Scientist: The target is Mini-ribonuclease 3 from bacteria.
Target sequence: MEQGLNEFIRKQFALEKQDIRSYSPLTLAFIGDGVFDLIVRTVIVGEGNTKPSMLHGHSAHFVKATAQSKMMECLETLLTEEEESYYRRGRNAKSKTTAKNASVIDYRRATGLETLMGYLYLTGQLERAIELTRKGLEYYGK
Starting binder, an 80-residue minibinder: GMTLKEFLEQKAEKYKDVNAEYEELFSLAAGQFSDYSFDEDDPEEYLESVYEDVKDFLKDLPKDIRKEALKEVKEFLKSQ

Predicted complex (target, then binder):
């Protein structure tokens, strides 16, 4: 990924940069979900060509809330103070829709991870987001 | 009841035409904490964690202003 994927998209669509503090944690999680998914899919595709049906299942295995929650067992000990603060804000924010396929605890931990990923991406720290994702995937068993 | 967002918007309004920087900071806080809501079965640890989120967000306020704001936030959270 080129430096500043976020910056390049903003330039192409003539978007002004916003104060990171203006975004709610669920807004950060919205984009962080996409960032995390992109990294995971890049890894899966990078392992070689395969059938699309296997790609979807493989991707889903690593991006589901229970997987993300499990990865946080490792990542929680690796966060800086600022990173931990955004993870915690993501855990504390409440969606109006409860998760139907995961515990409330797993859902909140997953949302915290996605909030952190969104924060890192929007503040130009994509390399850090990738590093944390790599460590989390390794812990989870990839 | 009053939401955390609405509470913080009231704090921002307090500084309208008084201090634009503080007005903006509390307005930003209202935005960032707009996804916070409280349930009757929320444990005390959750409310304490929410307090820490707001405290961290307000870290750049002058000592006296921050202390008063955090006292009010704690009182608000206790009423939840």
């Amino acid at each position: 990924m080129e430096q500043g994927l976020n910056e390049f998209i903003r330039k192409q669509f003539a978007l002004e940069k916003q104060d990171i503090r203006s975004y709610s944690p669920l807004t950060l999680a919205f984009i962080g979900d996409g960032v995390f998914d992109l990294i995971v899919r890049t890894v899966i595709v990078g392992e070689g060509n395969t059938k699309p049906s296997m790609l979807h299942g493989h991707s889903a295995h690593f991006v589901k809330a229970t997987a993300q929650s499990k990865m946080m067992e490792c990542l929680e000990t690796l966060l800086t103070e600022e990173e931990e603060s955004y993870y915690r804000r993501g855990r504390n924010a409440k969606s109006k829709t409860t998760a139907k396929n995961a515990s409330v605890i797993d859902y909140r931990r997953a949302t915290g991870l996605e909030t952190l990923m969104g924060y890192l991406y929007l503040t130009g720290q994509l390399e850090r987001a990738i590093e944390l994702t790599r460590k989390g995937l390794e812990y989870y068993g990839k | 009841g009053m939401t955390l967002k609405e509470f913080l918007e009231q704090k921002a309004e307090k500084y309208k035409d008084v201090n634009a920087e503080y007005e903006e900071l509390f307005s930003l806080a209202a935005g960032q904490f707009s996804d916070y809501s409280f349930d009757e079965d929320d444990p005390e640890e959750y409310l304490e964690s929410v307090y820490e989120d707001v405290k961290d967000f307000l870290k750049d306020l002058p000592k006296d202003i921050r202390k008063e704001a955090l006292k009010e936030v704690k009182e608000f959270l206790k009423s939840q």
Everything said here about structure or binding comes from computational prediction, not from measurement. The first mutation is F to Y at position 38, in a binder loop. How does it fare?

Colleague: It ranks far lower than the starting design, which stays the running best. The binder's F38 makes only slight contact with the target's K94, and with Y38 the model settles on no reliable docked arrangement. The old contact is too small to explain so large a drop. Perhaps the added polar hydroxyl is unwelcome there.

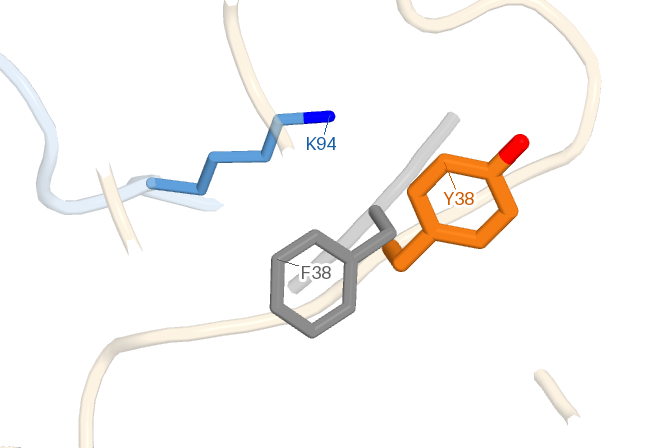
Close-up of F to Y at binder position 38, with the old side chain gray, the new one orange and the target's K94 blue. The close-ups each come from a single predicted structure, whose polar contacts are dashed; the description keeps to bonds found in a majority of the models.

Scientist: Next is S to E at position 49, in the binder's helix 3. Does a negative charge help?

Colleague: Computed binding goes down, so the mutation is not kept. S49 hydrogen-bonds to the target's N92, while E49 forms a salt bridge with R91 instead. That suits a basic surface, but other contacts disappear: binder Q32 loses its hydrogen bond to R89, Y36 leaves P25, and the backbone of S37 lets go of K94. Those losses may outweigh the new charge pair.

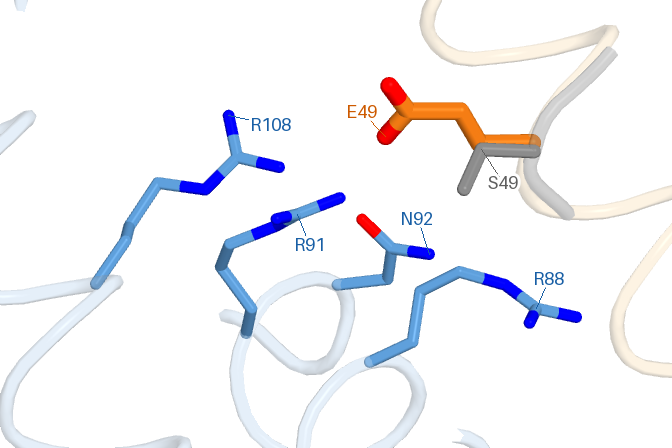
Close-up of S to E at binder position 49, with target residues R88, R91, N92 and R108.

Scientist: What about S to Q at position 34, in the loop after helix 2?

Colleague: Predicted affinity is about unchanged, and the running best stays as it is. S34 only grazes the target's S24; the longer Q34 reaches it and hydrogen-bonds. Meanwhile the binder's Q32 loses its contacts with R89, and Y36 loses P25. Gain and loss may roughly cancel.

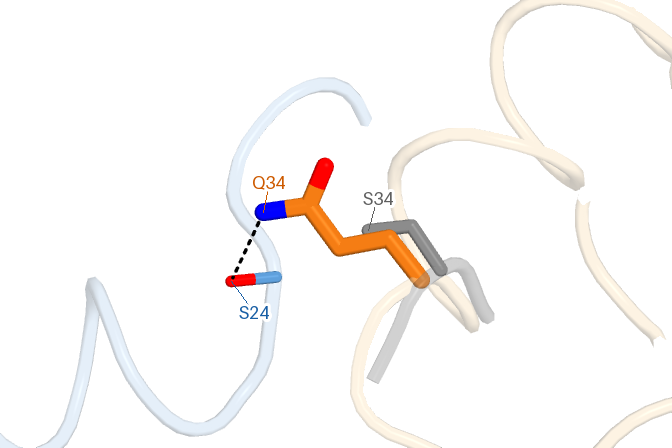
Close-up of S to Q at binder position 34, with the target's S24.

Scientist: The next step is G to V at position 31, near the end of helix 2.

Colleague: This one ranks higher and becomes the running best. G31 has no side chain and hardly meets the target's S24, whereas V31 lies against S22 and Y23. The likely benefit is added nonpolar surface where there was none. Nearby, the side chain of Q32 now hydrogen-bonds to the backbone of R21 and Y23, and D35 touches A93, though Y36 gives up P25.

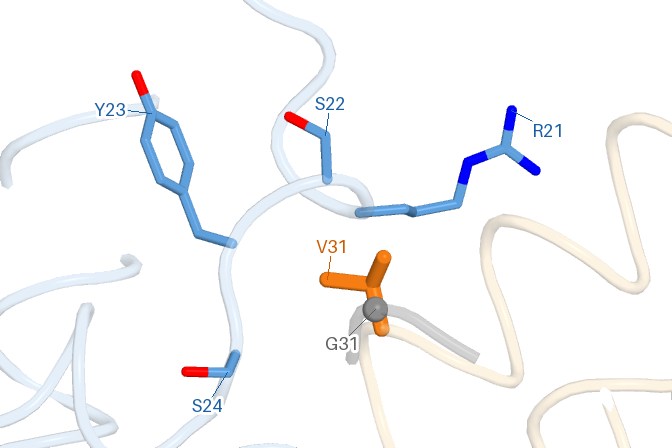
Close-up of G to V at binder position 31, with target residues R21, S22, Y23 and S24.

Scientist: With V31 in place, consider S to A at position 37, in the binder loop.

Colleague: It ranks worse and is dropped. The hydrogen bond to the target's K94 comes from the binder's backbone at this position, so A37 keeps it. The only recorded loss is D35's contact with A93, which hardly accounts for the result by itself.

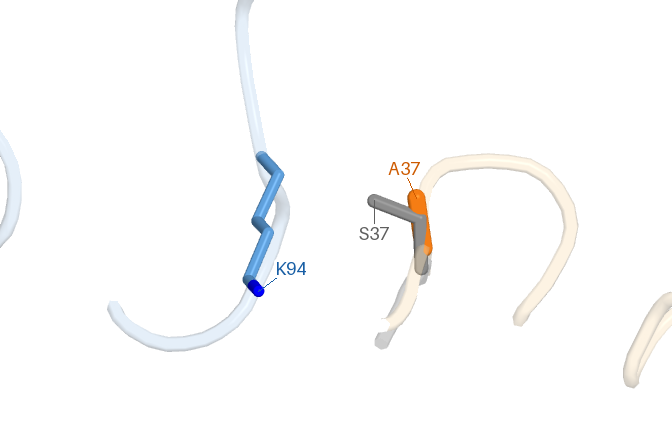
Close-up of S to A at binder position 37, with the target's K94.

Scientist: Now three mutations together: D to E at position 39 in the loop, and E to K at 52 and D to E at 53 in helix 3.

Colleague: Together they make predicted affinity fall, and the running best is unchanged. D39 has a salt bridge with the target's K94 that E39 loses. K52 places a positive charge near R88, where E52 had been only a light neighbor. E53 trades D53's salt bridge with R88 and hydrogen bond to N92 for a salt bridge with R89 and a hydrogen bond to S85. Like charges at 52 and R88 probably hurt, but the step cannot divide the blame.

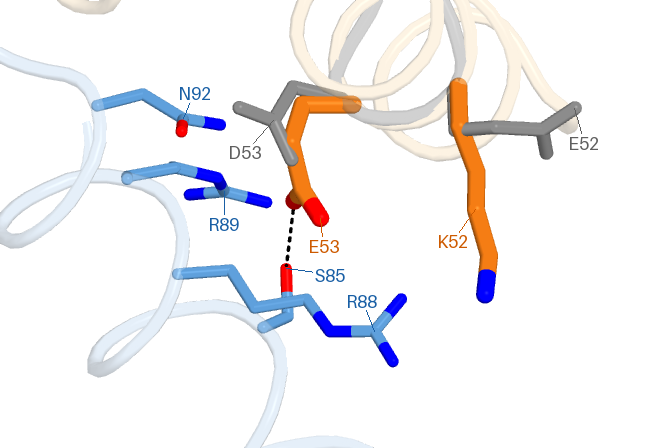
Close-up of D to E at binder position 53 and E to K at 52, with target residues S85, R88, R89 and N92.

Scientist: S to E at position 49 comes up again, this time on the design carrying V31. Is the answer the same?

Colleague: No. Here it ranks better than the running best and takes its place. As before, a hydrogen bond to the target's N92 gives way to a salt bridge with R91. This time, though, Q32 keeps its hydrogen bond to R89 and the S37 backbone stays bonded to K94. D53 loses some contact with R88, but V31 gains S24. The value of the new charge pair seems to depend on its surroundings.

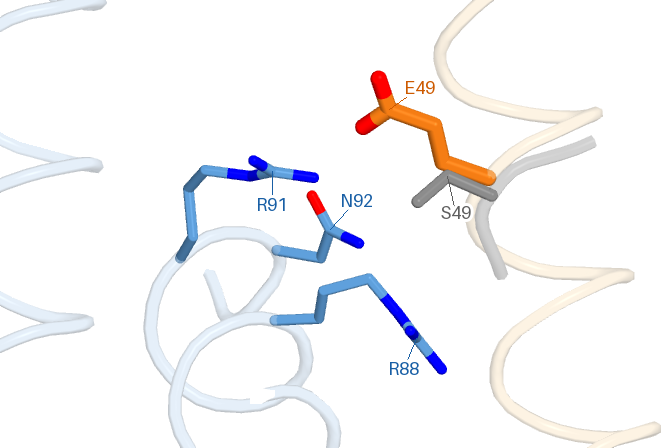
Close-up of S to E at binder position 49 in the V31 design, with target residues R88, R91 and N92.

Scientist: What does A to F at position 69, in helix 4, do?

Colleague: Computed binding hardly moves, and the mutation is not carried forward. Neither A69 nor F69 has a steady contact with the target, so a bulky aromatic ring has nothing to grip there. Q32 loses some contact with R89, with no clear effect on rank.

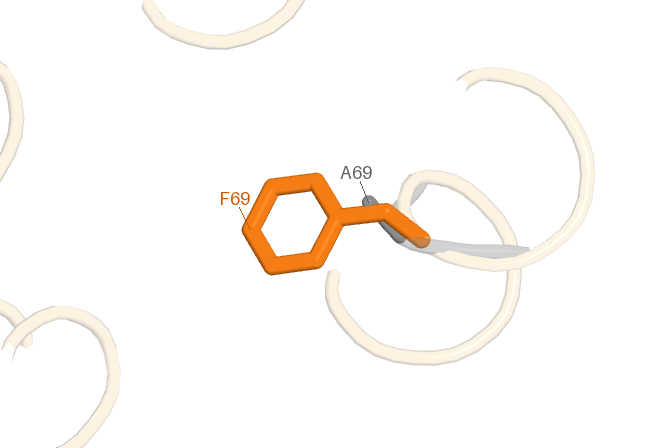
Close-up of A to F at binder position 69, where no target residue is close enough to be drawn.

Scientist: And D to E at position 60, in a binder loop?

Colleague: It ranks level with the running best, which stays. Both side chains are acidic and neither steadily touches the target, so a neutral result is unsurprising.

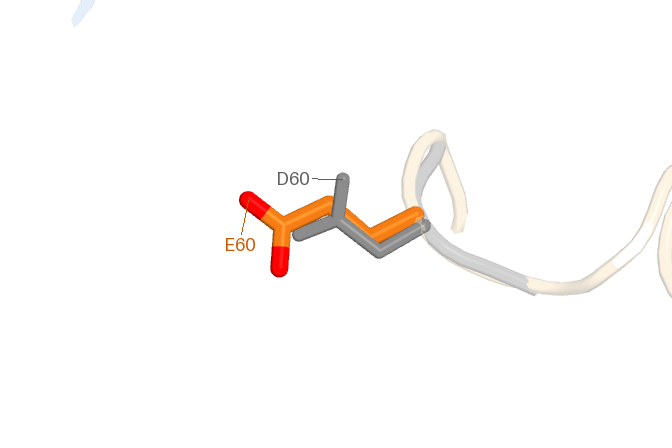
Close-up of D to E at binder position 60, where no target residue is close enough to be drawn.

Scientist: Back at position 49, the mutation is now E to R, reversing the charge.

Colleague: Predicted affinity falls, and E49 remains. Its salt bridge with the target's R91 is gone. R49 does touch and hydrogen-bond to N92, but it also sits near R108, another positive charge. Swapping an attraction for a likely repulsion fits the decline.

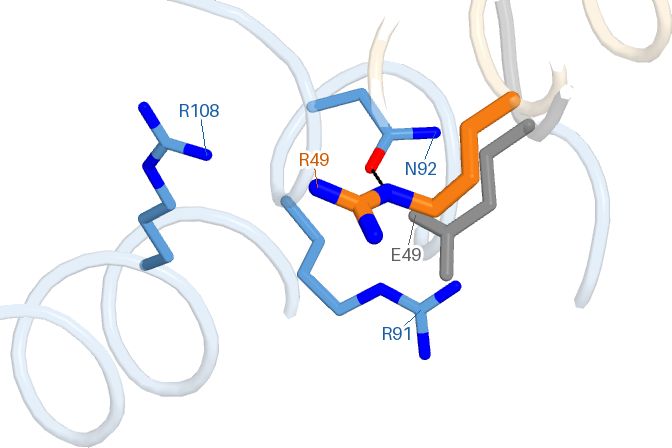
Close-up of E to R at binder position 49, with target residues R91, N92 and R108.

Scientist: The next step combines D to S at position 35 and F to H at 38, both in the loop, with E to Y at 52 in helix 3.

Colleague: The trio ranks far worse and is rejected. D35 hydrogen-bonds to the target's S24 and to the backbone of L26; S35 loses both, though it still touches L26 and A93 and keeps its backbone pairing with K94. H38 shifts its slight contact from K94 to R108, and Y52, like E52, only skims R88. Elsewhere, D39 loses its salt bridge with K94. Losing D35's acidic group may matter, but the three changes are not separated.

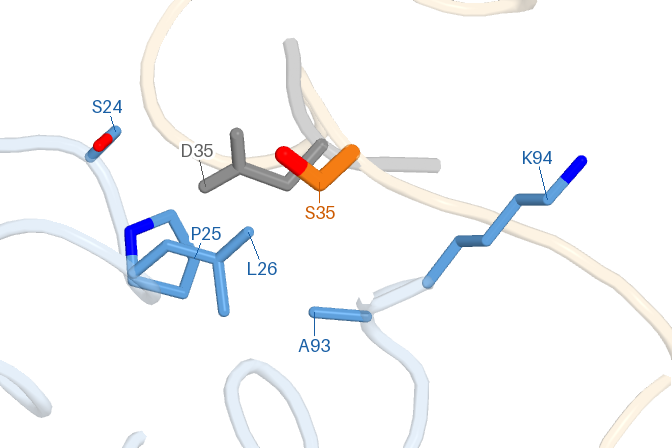
Close-up of D to S at binder position 35, with target residues S24, P25, L26, A93 and K94.

Scientist: Another trio: F to Q at position 33 in helix 2, F to E at 38 in the loop, and D to E at 53 in helix 3.

Colleague: Computed binding goes down sharply, so none is kept. F33 rests against the target's R89, F38 lightly meets K94, and D53 has a salt bridge with R88 and a hydrogen bond to N92. The model finds no dependable placement for the variant, so there are no new contacts to compare. Two aromatic rings are lost at once, which may be costly, but the culprit is not isolated.

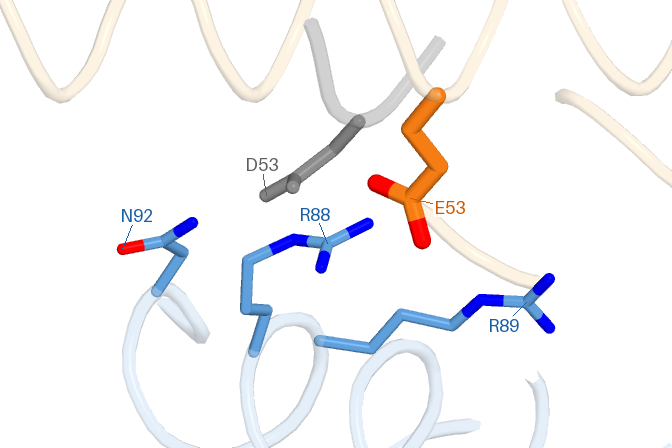
Close-up of D to E at binder position 53, with target residues R88, R89 and N92.

Scientist: What happens with L to K at position 28, in helix 2?

Colleague: It ranks far lower, and L28 stays. The leucine lies against the target's R21 and S22. K28 finds a salt bridge with D19, but its charge also sits close to R21, and V31 loses Y23 and S24. One new salt bridge apparently does not repay the lost nonpolar contact.

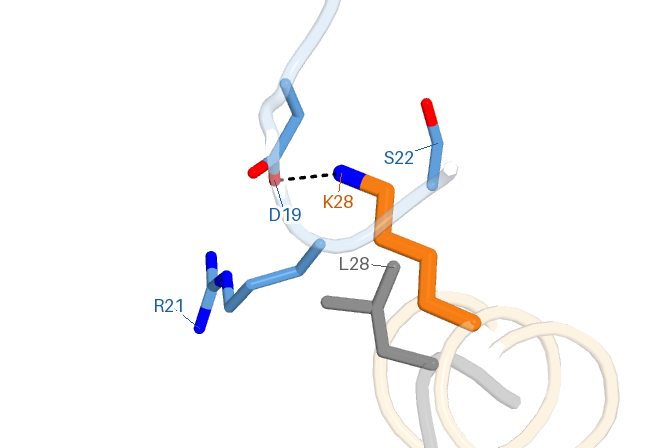
Close-up of L to K at binder position 28, with target residues D19, R21 and S22.

Scientist: Now A to P at position 20 in helix 2, with D to G at 35 and S to E at 37 in the loop.

Colleague: Predicted affinity drops a long way, leaving the running best in place. Position 20 has no steady target contact either way, though proline tends to disrupt helices. G35 loses D35's bonds to S24 and L26 and keeps only a faint touch on K94. E37 lies against K94 but lacks the backbone hydrogen bond S37 had. Any of these could contribute.

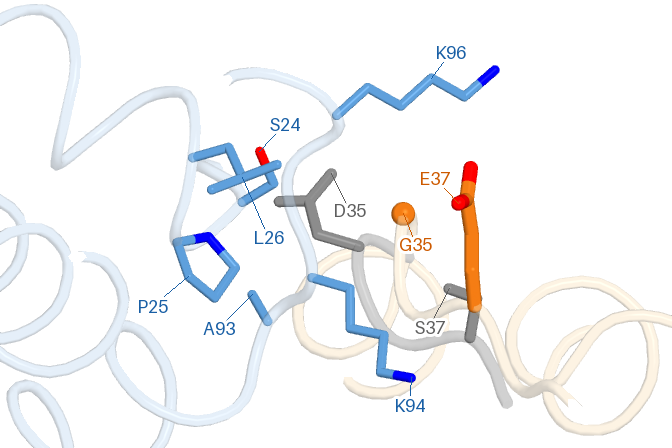
Close-up of D to G at binder position 35 and S to E at 37, with target residues S24, P25, L26, A93, K94 and K96.

Scientist: The next group is L to A at position 28, S to I at 37 and E to R at 49.

Colleague: As a set they rank worse, and none is adopted. A28 still touches the target's R21 but not S22. I37 moves its backbone hydrogen bond from K94 to A93. R49 gives up the salt bridge with R91 for contacts with N92 and S95. D35 also loses its backbone pairing with K94. The loss of E49's charge pair agrees with the earlier single mutation, but the other two may add to it.

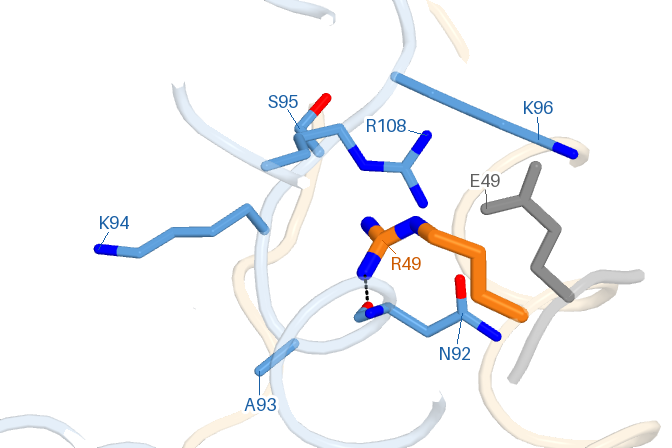
Close-up of E to R at binder position 49, the old binder laid onto the new pose, with target residues N92, A93, K94, S95, K96 and R108.

Scientist: Consider Q to M at position 32 in helix 2, together with K to E at 55 in helix 3 and K to E at 67 in helix 4.

Colleague: The combination ranks higher, and all three mutations join the running best. Q32 hydrogen-bonds to the target's R89 and to the backbone of R21 and Y23. M32 gives those up and instead lies against R21, P25, Y86 and R89, a broader contact that may suit its flexible, nonpolar side chain. Positions 55 and 67 have no steady target contact before or after. E52 gains a salt bridge with R88. M32 is the visible change at the interface, but the credit remains shared.

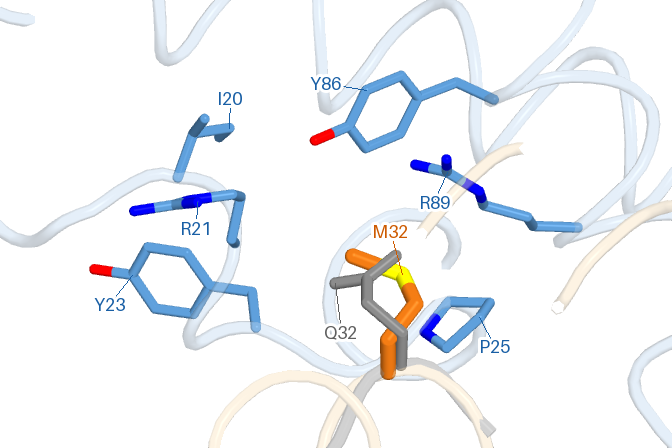
Close-up of Q to M at binder position 32, with target residues I20, R21, Y23, P25, Y86 and R89.

Scientist: On that design, how does S to Q at position 37 do?

Colleague: Much worse in rank, so S37 is retained. Q37 touches the target's K94, but the backbone hydrogen bond to K94 is lost, as is the one from E49's backbone to R88. The larger side chain may disturb the loop's close fit.

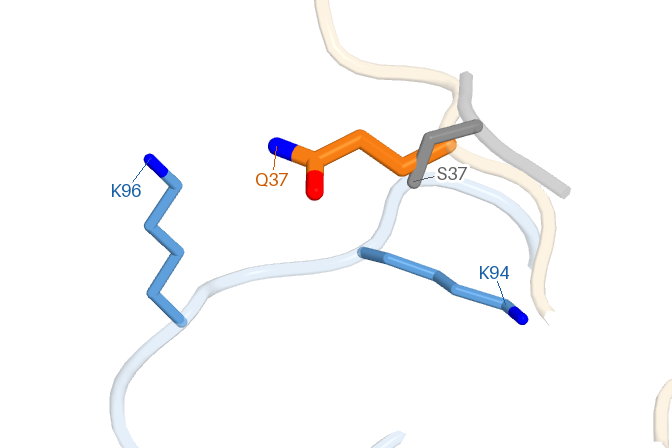
Close-up of S to Q at binder position 37, with target residues K94 and K96.

Scientist: And Y to K at position 36 in the loop, with Y to E at 46 and F to S at 57 in helix 3?

Colleague: Computed binding falls steeply, and the running best stands. Y36 lies against the target's N92 and A93; Y46 touches N92 and K94 and hydrogen-bonds to the backbone of N92; F57 rests on R21. The variant has no trustworthy docked position. Removing three aromatic side chains together probably strips away much contact, but their separate shares are unknown.

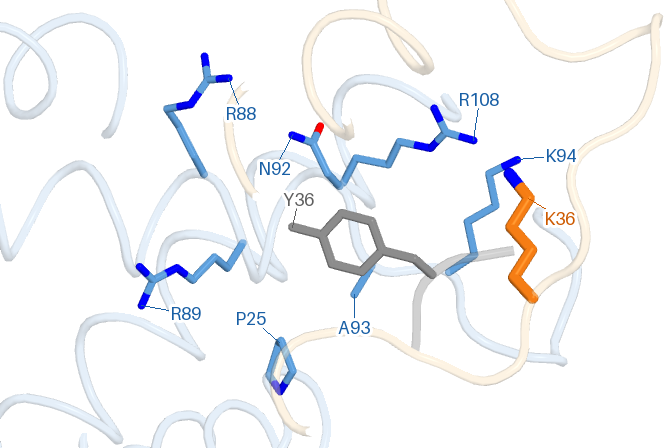
Close-up of Y to K at binder position 36, the variant laid onto the earlier design's pose, with target residues P25, R88, R89, N92, A93, K94 and R108.

Scientist: Which design is the overall best, then?

Colleague: It is the one carrying V31, M32, E49, E55 and E67. It ranks far better than the start, and its modelled interface is confident.
Final binder: GMTLKEFLEQKAEKYKDVNAEYEELFSLAAVMFSDYSFDEDDPEEYLEEVYEDVEDFLKDLPKDIREEALKEVKEFLKSQ

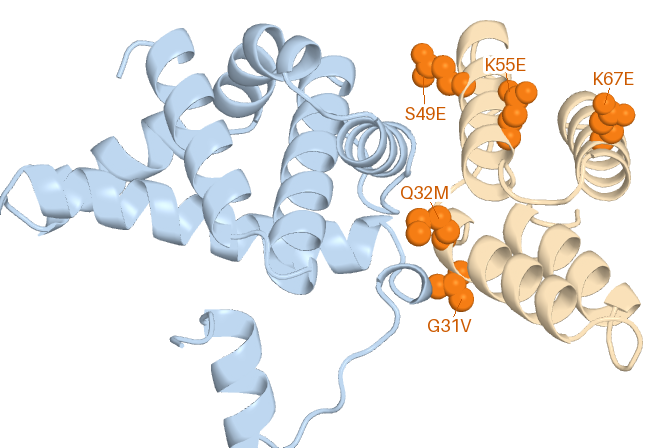
The whole final complex, target pale blue and binder pale orange, with the side chains that differ from the start as orange spheres.

Scientist: What does this target want from a binder?

Colleague: The predictions favor nonpolar side chains from helix 2 against the target's R21 to P25 stretch: L28, V31 and probably M32. Lysine at 28 is strongly disfavored. In the loop, they favor keeping D35, which reaches S24 and L26, and S37, where every replacement tried ranks lower, alone or in company. F38 also looks worth keeping, although its contacts do not show why.

Acids suit the basic patch: D39 and D42 pair with K94, E49 with R91, E52 and D53 with R88, and D56 with R89. Placement matters, though. E49 helps only once V31 is present, and D to E at 53 appears only in groups that rank lower. Y36, Y46 and F57 supply aromatic contact, but they are tested only together.

What to avoid is positive charge facing R21, R88 or R108, and trading away the loop's hydrogen bonds. Positions 60 and 69, away from the target, offer little to gain from the mutations tried.